Changes to a nanobody designed against phosphoribosyl-ATP pyrophosphatase

Target, phosphoribosyl-ATP pyrophosphatase from Gammaproteobacteria: MSNVLKQLETILQQRKQEDSTSSYVASLYDKGLDTILKKIGEEATETVIAAKSGDKEQIIYETADLWFHSLVLLAQQDLSAEDVLNELERRFGLSGLDEKASRTK

Starting nanobody, numbered sequentially rather than by an antibody scheme: DVQLVESGGGVVQPGGSLRLSCVASGYVEGVGIYGWYRQAPGKEREKVAHIDDDDDTIYADSAKGRFTISRDESKNTVYLQMNSLRPEDTAAYYCRAIEKVLQIEYWGQGTLVTVSS

Predicted starting complex, target first:
């Protein structure tokens, strides 16, 4: 995986300073937390629908859109994707898979 | 990619009404904002109205109270209802779509509106 998550985090921080008539993310920040949370719920529902239909391209699209809006939430709360990855890595340590994960780079 | 096709322009008398349509196709699920812009001869393109995927709208001062932007998601179509038209509304009207993530802009070819007696 390239630096896509880092690029997205940089973009999402930059959007905080942008005009909401020209930036979808800026408009979400202006509308506030409840709107961002609504988007996450909508994308989660669309992911379920896509999975039930068996449309693999749509599953990827809706999952990416769910991830994107989750990253918007994190940015709005002054959190990052790295905070989430650290939590997942912590869970690997509890499972005893820590040694394999630490050797991959 | 997103393709946008405008229609509904024409010649109308002052005080008249027109309804512009913008049909979107392609990767429409990635669009976060639609807008209408206009450009009169010899002038810069200017904002008219915007609508997002929650149907929240923003209008330029020149459009408030006379124009209404709306959309029909089932038809992937964005409308501009223009009422009480004036000669200064004469322009080419363009539909714009803005992609959610990278803010890629897509534009239609435009539809001409002429307001004259």

Every structure and every effect on binding described here was predicted by computation, not measured.

Design 1. K100F, in the binder's CDR3, made predicted affinity far lower than that of the starting design. Lys100 had packed against the target's Tyr24. Phenylalanine might seem a natural partner for a tyrosine ring, but it is rigid and uncharged, and with it the nanobody could not be placed reliably on the target.

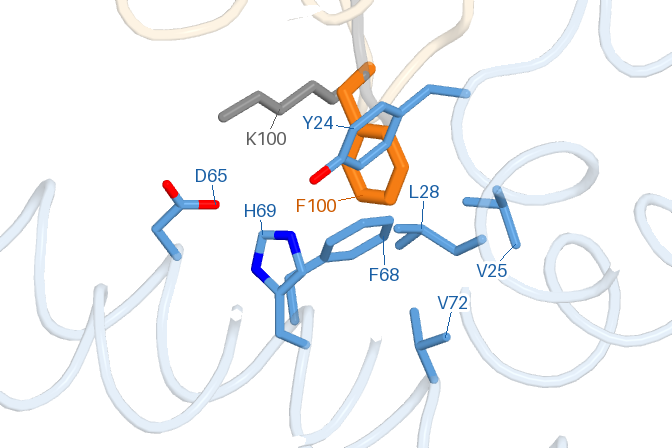
K100F laid onto the earlier design's pose near target Tyr24, Asp65 and Phe68, with the old side chain gray, the new one orange and target residues blue. Each close-up shows one of several predicted models, with close polar atoms joined by dashes; the description keeps to bonds found in a majority of the models.

Design 2. With I33T, in CDR1, predicted affinity decreased sharply. Ile33 had rested against the target's Ser23 and Tyr24. Threonine keeps the branched shape but is smaller and polar, so it probably could not supply the same nonpolar packing. No dependable binding arrangement emerged.

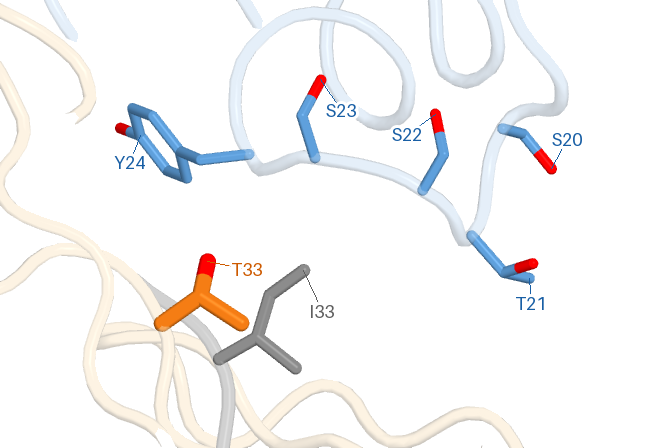
I33T beside target residues Ser20 through Tyr24.

Design 3. D52P, in CDR2, was predicted to diminish binding. Asp52 had formed a salt bridge with the target's Lys31, whereas proline only grazed Lys31 and Ser27. The binder's Asp54 also lost its bridge to target Lys39, suggesting that proline both removed a useful charge and disturbed this acidic loop.

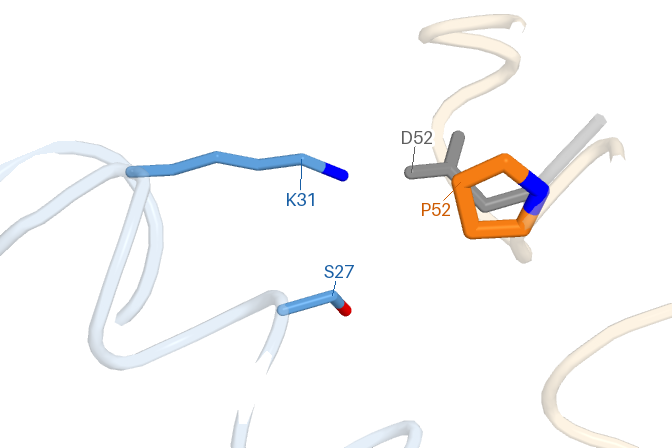
D52P with target Ser27 and Lys31.

Design 4. K100L was far inferior by the score to the starting design. Leucine offered a nonpolar side chain without a ring where lysine had lain against target Tyr24, yet the modelled complex was again uncertain. Hydrophobic character alone did not seem to be what this position needed.

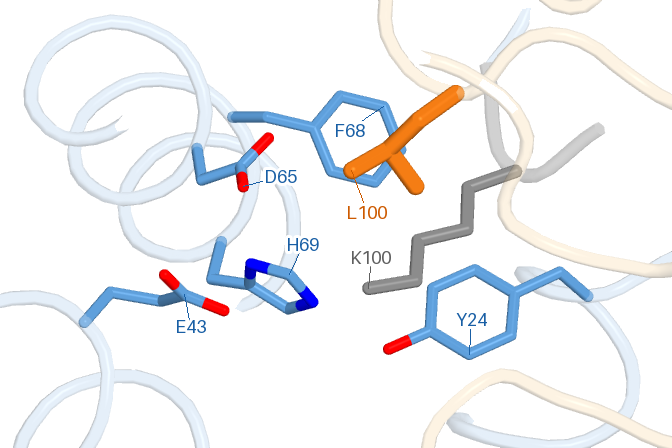
K100L near target Tyr24, Glu43, Asp65 and Phe68.

Design 5. Predicted affinity was much lower with I33P, and the nanobody had no well-defined position on the target. Proline restricts the backbone and does not reach as far as isoleucine. Either property could have undone the packing against target Ser23 and Tyr24.

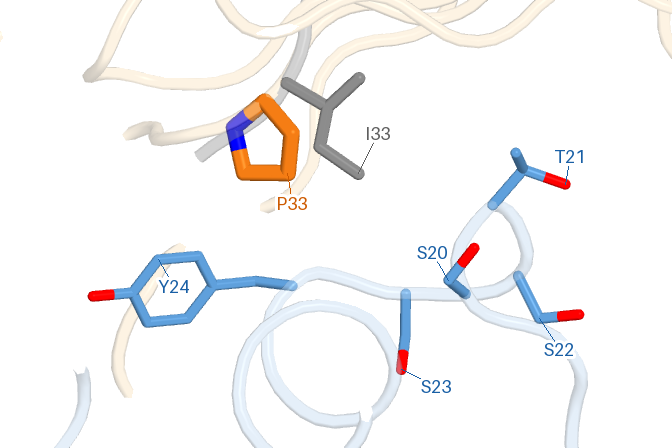
I33P next to target Ser23, Tyr24 and the residues just before them.

Design 6. K100H was predicted to diminish binding greatly, again leaving no trustworthy model of the complex. Histidine is polar, but it is shorter than lysine and mostly uncharged at neutral pH. Together, the replacements at position 100 suggested that lysine's flexible reach, its positive charge or both mattered, although its packing on target Tyr24 could not by itself explain such large losses.

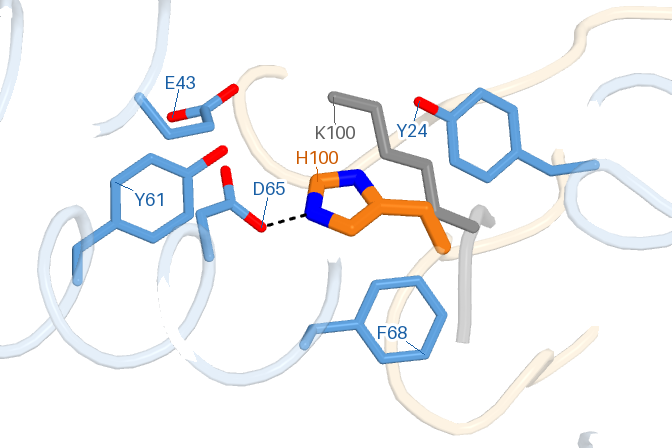
K100H among target Tyr24, Glu43, Tyr61, Asp65 and Phe68.

Design 7. V101I, in CDR3, left predicted affinity about the same. Val101 had packed on the target's Phe68 and made a backbone hydrogen bond to its Arg15. Isoleucine kept the packing, lacked the hydrogen bond and found no new partner with its extra carbon. The change was not kept.

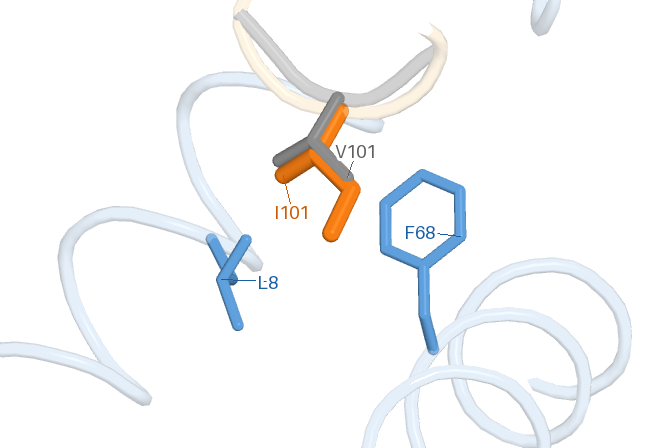
V101I with target Leu8 and Phe68.

Design 8. R96N, in CDR3, was level with the starting design by the score and was not adopted. Arg96 had hydrogen-bonded to the backbone of target Thr21, while the shorter asparagine made no lasting contact. The binder's Lys47 and His50 formed hydrogen bonds to that backbone instead, with Lys47 giving up its salt bridge to target Asp19 and its earlier bond to Thr21. These gains and losses may have roughly cancelled.

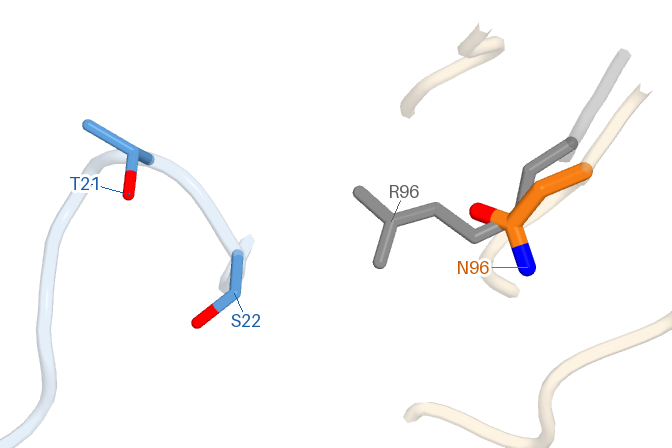
R96N with target Thr21 and Ser22.

Design 9. I33V decreased predicted affinity steeply, and no reliable placement was found. Valine is nonpolar and branched like isoleucine, and only one carbon smaller. Since threonine, proline and valine all fared similarly, the likely requirement was isoleucine's full size and shape against target Ser23 and Tyr24. The starting design remained the best design so far.

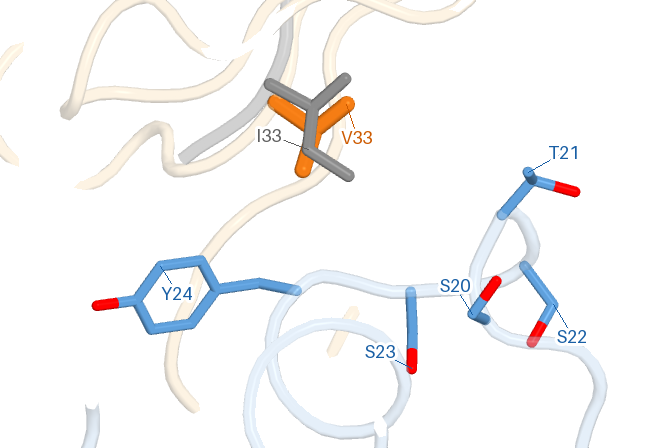
I33V alongside the target segment from Ser20 to Tyr24.

Design 10. D53F, in CDR2, had little effect on predicted affinity. Asp53 had formed a salt bridge with target Lys39, whereas phenylalanine packed against the target's Tyr24, Leu28, Lys31, Thr35 and Lys39. Elsewhere in the binder, Asp54 lost its bridge to Lys39, Asp56 its packing on Lys31, and Ile58 its packing on target Thr21. The broad new contact apparently only paid for those losses, and the change was not kept.

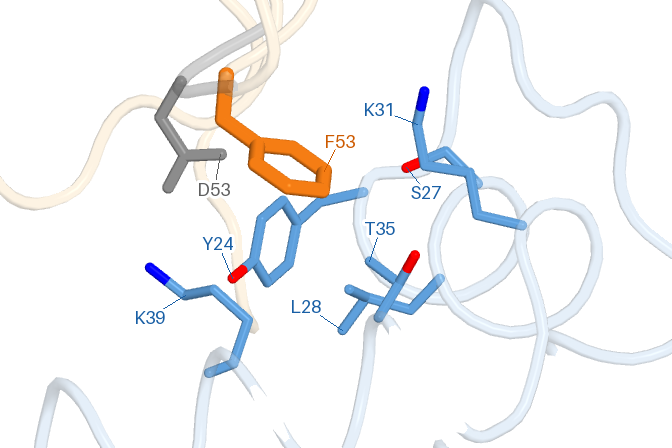
D53F with target Tyr24, Leu28, Lys31, Thr35 and Lys39.

Design 11. With Q103N, in CDR3, predicted affinity increased. Gln103 had hydrogen-bonded to the target's Arg15, Glu18 and Ser23, and packed on Arg15 and Ser23. Asparagine kept the packing but only the hydrogen bond to Glu18, so the contacts did not explain the gain. A shorter amide has less flexibility to lose on binding, which may have helped. This became the best design so far.

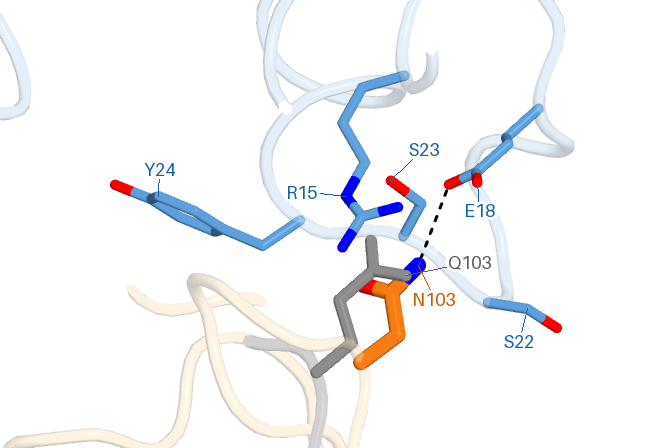
Q103N with target Arg15, Glu18 and Ser23.

Design 12. Adding I58T, in CDR2, gave higher predicted affinity than Q103N alone. In the best design so far, Ile58 only brushed target Thr21, and threonine did the same. A more polar side chain may suit a position so little covered by the target, but no new contact accounted for the improvement. I58T was carried forward with Q103N.

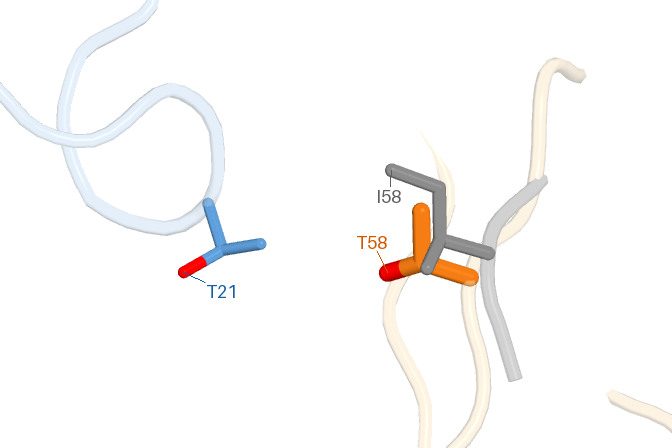
I58T beside target Thr21.

Design 13. N103G was inferior by the score to the best design so far. In that design, Asn103 hydrogen-bonded to target Glu18 and packed on Ser23, whereas glycine, having no side chain, scarcely met target Arg15. The binder's Ile98 gained packing on target Ser22, and its Leu102 gained a backbone hydrogen bond to Arg15, but these apparently did not make up for the missing amide.

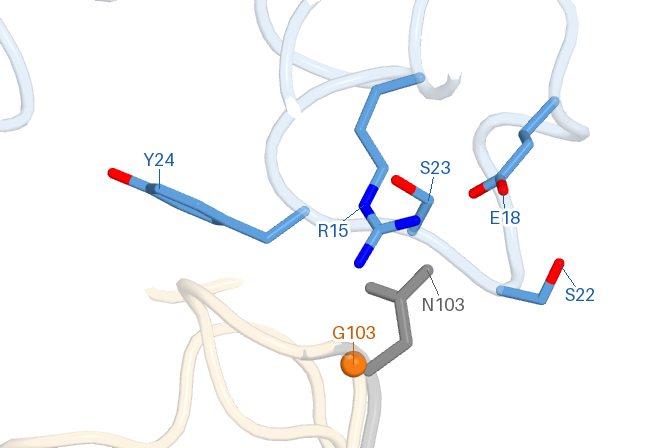
N103G near target Arg15, Glu18 and Ser23.

Design 14. Predicted affinity decreased with I98Y, in CDR3. Ile98 had been in only slight contact with target Ser22, and tyrosine packed against it more fully. However, the binder's Arg96 lost its hydrogen bond to the backbone of target Thr21. The bulky ring may have crowded a neighbouring interaction worth more than the one it added.

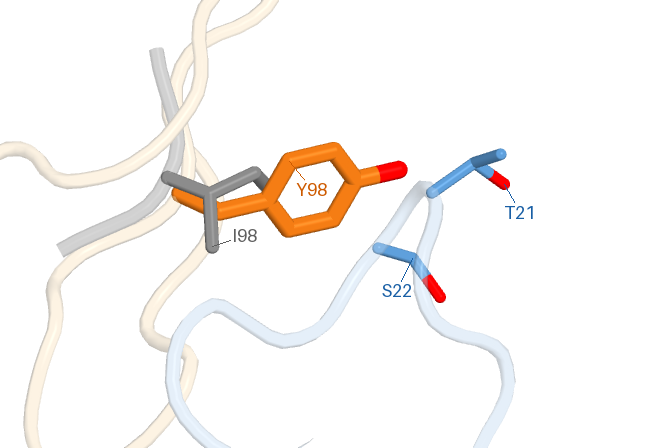
I98Y with target Thr21 and Ser22.

Design 15. V101M was predicted to boost binding. Methionine retained valine's packing on target Phe68 and its backbone hydrogen bond to Arg15, and also reached the target's Leu8. Its long, unbranched side chain probably covered this hydrophobic patch in a way that neither valine nor isoleucine could. The binder's Ile98 also gained packing on target Ser22, and Asn103 a hydrogen bond to target Ser23. The best design so far now carried Q103N, I58T and V101M.

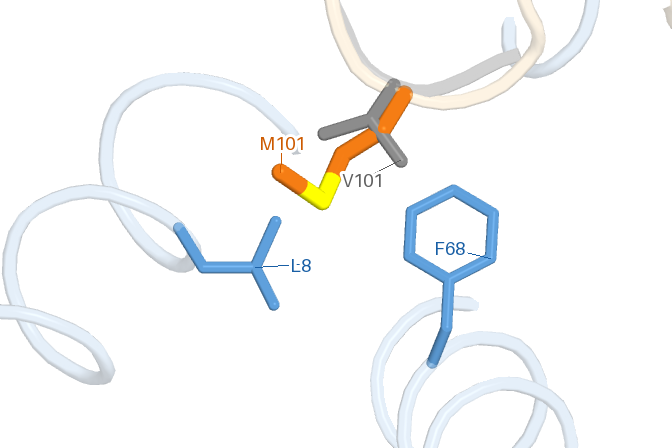
V101M with target Leu8 and Phe68.

Design 16. G30R, in CDR1, left predicted affinity essentially unchanged. Gly30 had hardly touched the target's Tyr61. Arginine packed on that ring, hydrogen-bonded to it and formed a salt bridge with target Asp65, while the binder's Asn103 lost its hydrogen bond to target Ser23. That loss, and the cost of ordering a long charged side chain, may have offset the new contacts. Glycine stayed.

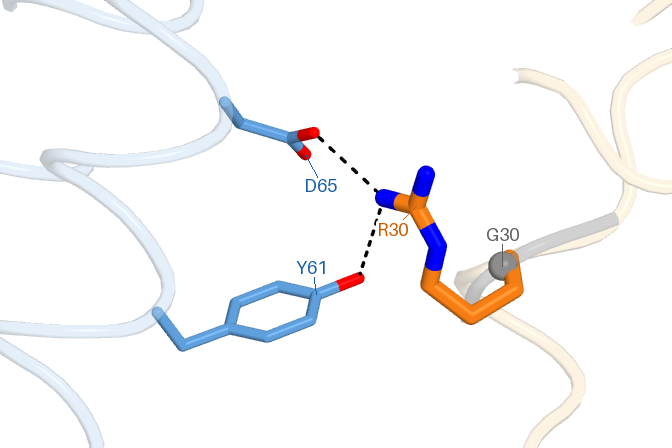
G30R with target Tyr61 and Asp65.

Design 17. T58Y was on a par by the score with the best design so far. A glancing contact with target Thr21 gave way to an equally slight one with target Lys31, and the binder's Asn103 again lost its hydrogen bond to target Ser23. The larger side chain found little to pack against, consistent with a position at the edge of the interface, and threonine was retained.

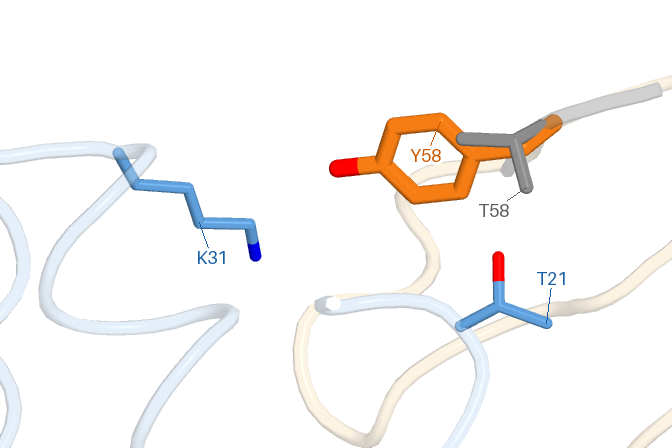
T58Y with target Thr21 and Lys31.

Design 18. N103G, this time made with Met101 present, gave far lower predicted affinity. Asn103 had packed on the target's Arg15 and Ser23 and hydrogen-bonded to Glu18 and Ser23, while glycine only skimmed Arg15. The binder's Leu102 gained a backbone hydrogen bond to Arg15, but Met101 lost its own, and Arg96 lost a hydrogen bond to target Ser22. The penalty was larger than in design 13, probably because more of the interface had come to depend on Asn103.

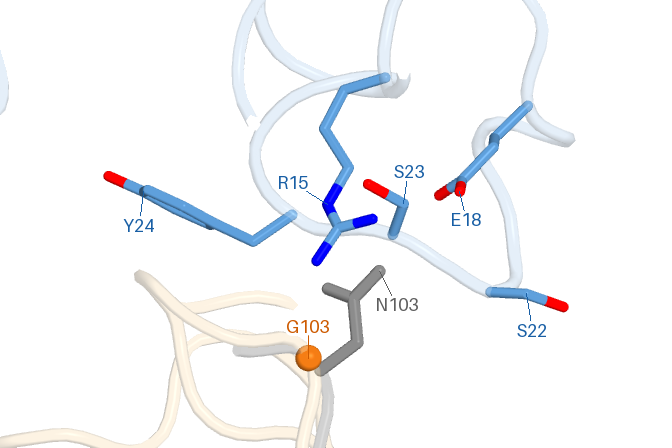
N103G with target Arg15, Glu18, Ser22 and Ser23.

The best design overall was design 15, combining I58T, V101M and Q103N. Its predicted affinity was far higher than that of the starting design, and its interface was modelled with confidence.

Final nanobody: DVQLVESGGGVVQPGGSLRLSCVASGYVEGVGIYGWYRQAPGKEREKVAHIDDDDDTTYADSAKGRFTISRDESKNTVYLQMNSLRPEDTAAYYCRAIEKMLNIEYWGQGTLVTVSS

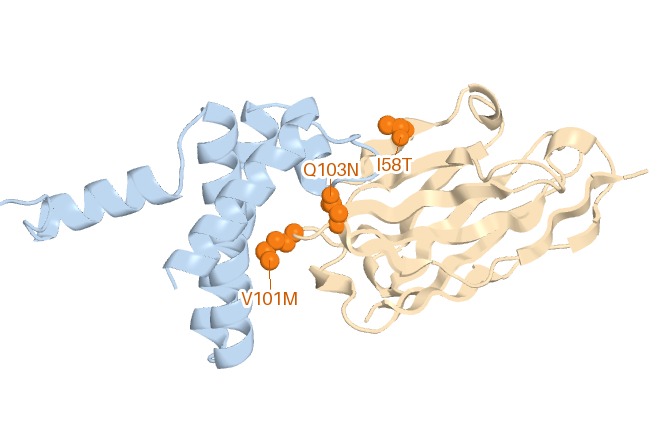
The whole final complex, with the target pale blue, the binder pale orange and the side chains that differ from the start shown as orange spheres.

For this target, the predictions favored above all keeping the binder's Ile33 against target Ser23 and Tyr24, and its Lys100 against Tyr24. They also favored a long, flexible hydrophobic side chain at binder position 101, where methionine reached target Leu8 and Phe68, and a short amide at 103, where asparagine met target Arg15, Glu18 and Ser23.

Around that core, the favored design set acidic binder residues against the target's lysines: Asp52, Asp54 and Asp56 with Lys31, and Asp53 and Asp54 with Lys39. Asp54 also lay near the like charge of target Glu42, a possible cost that went untested. The binder's Lys47, His50, Arg96 and Ile98 held the target loop from Asp19 to Ser22, while its Tyr27 and Glu29 packed on target Tyr61. At the peripheral binder position 58, threonine was preferred to isoleucine, and tyrosine did about as well.

The predictions argued against smaller residues at binder position 33, uncharged replacements at 100, proline at 52, a bulky ring at 98 and glycine at 103. Extra contacts from positions 30 and 53 brought no net gain, so a new contact is best weighed against whatever the rest of the interface gives up.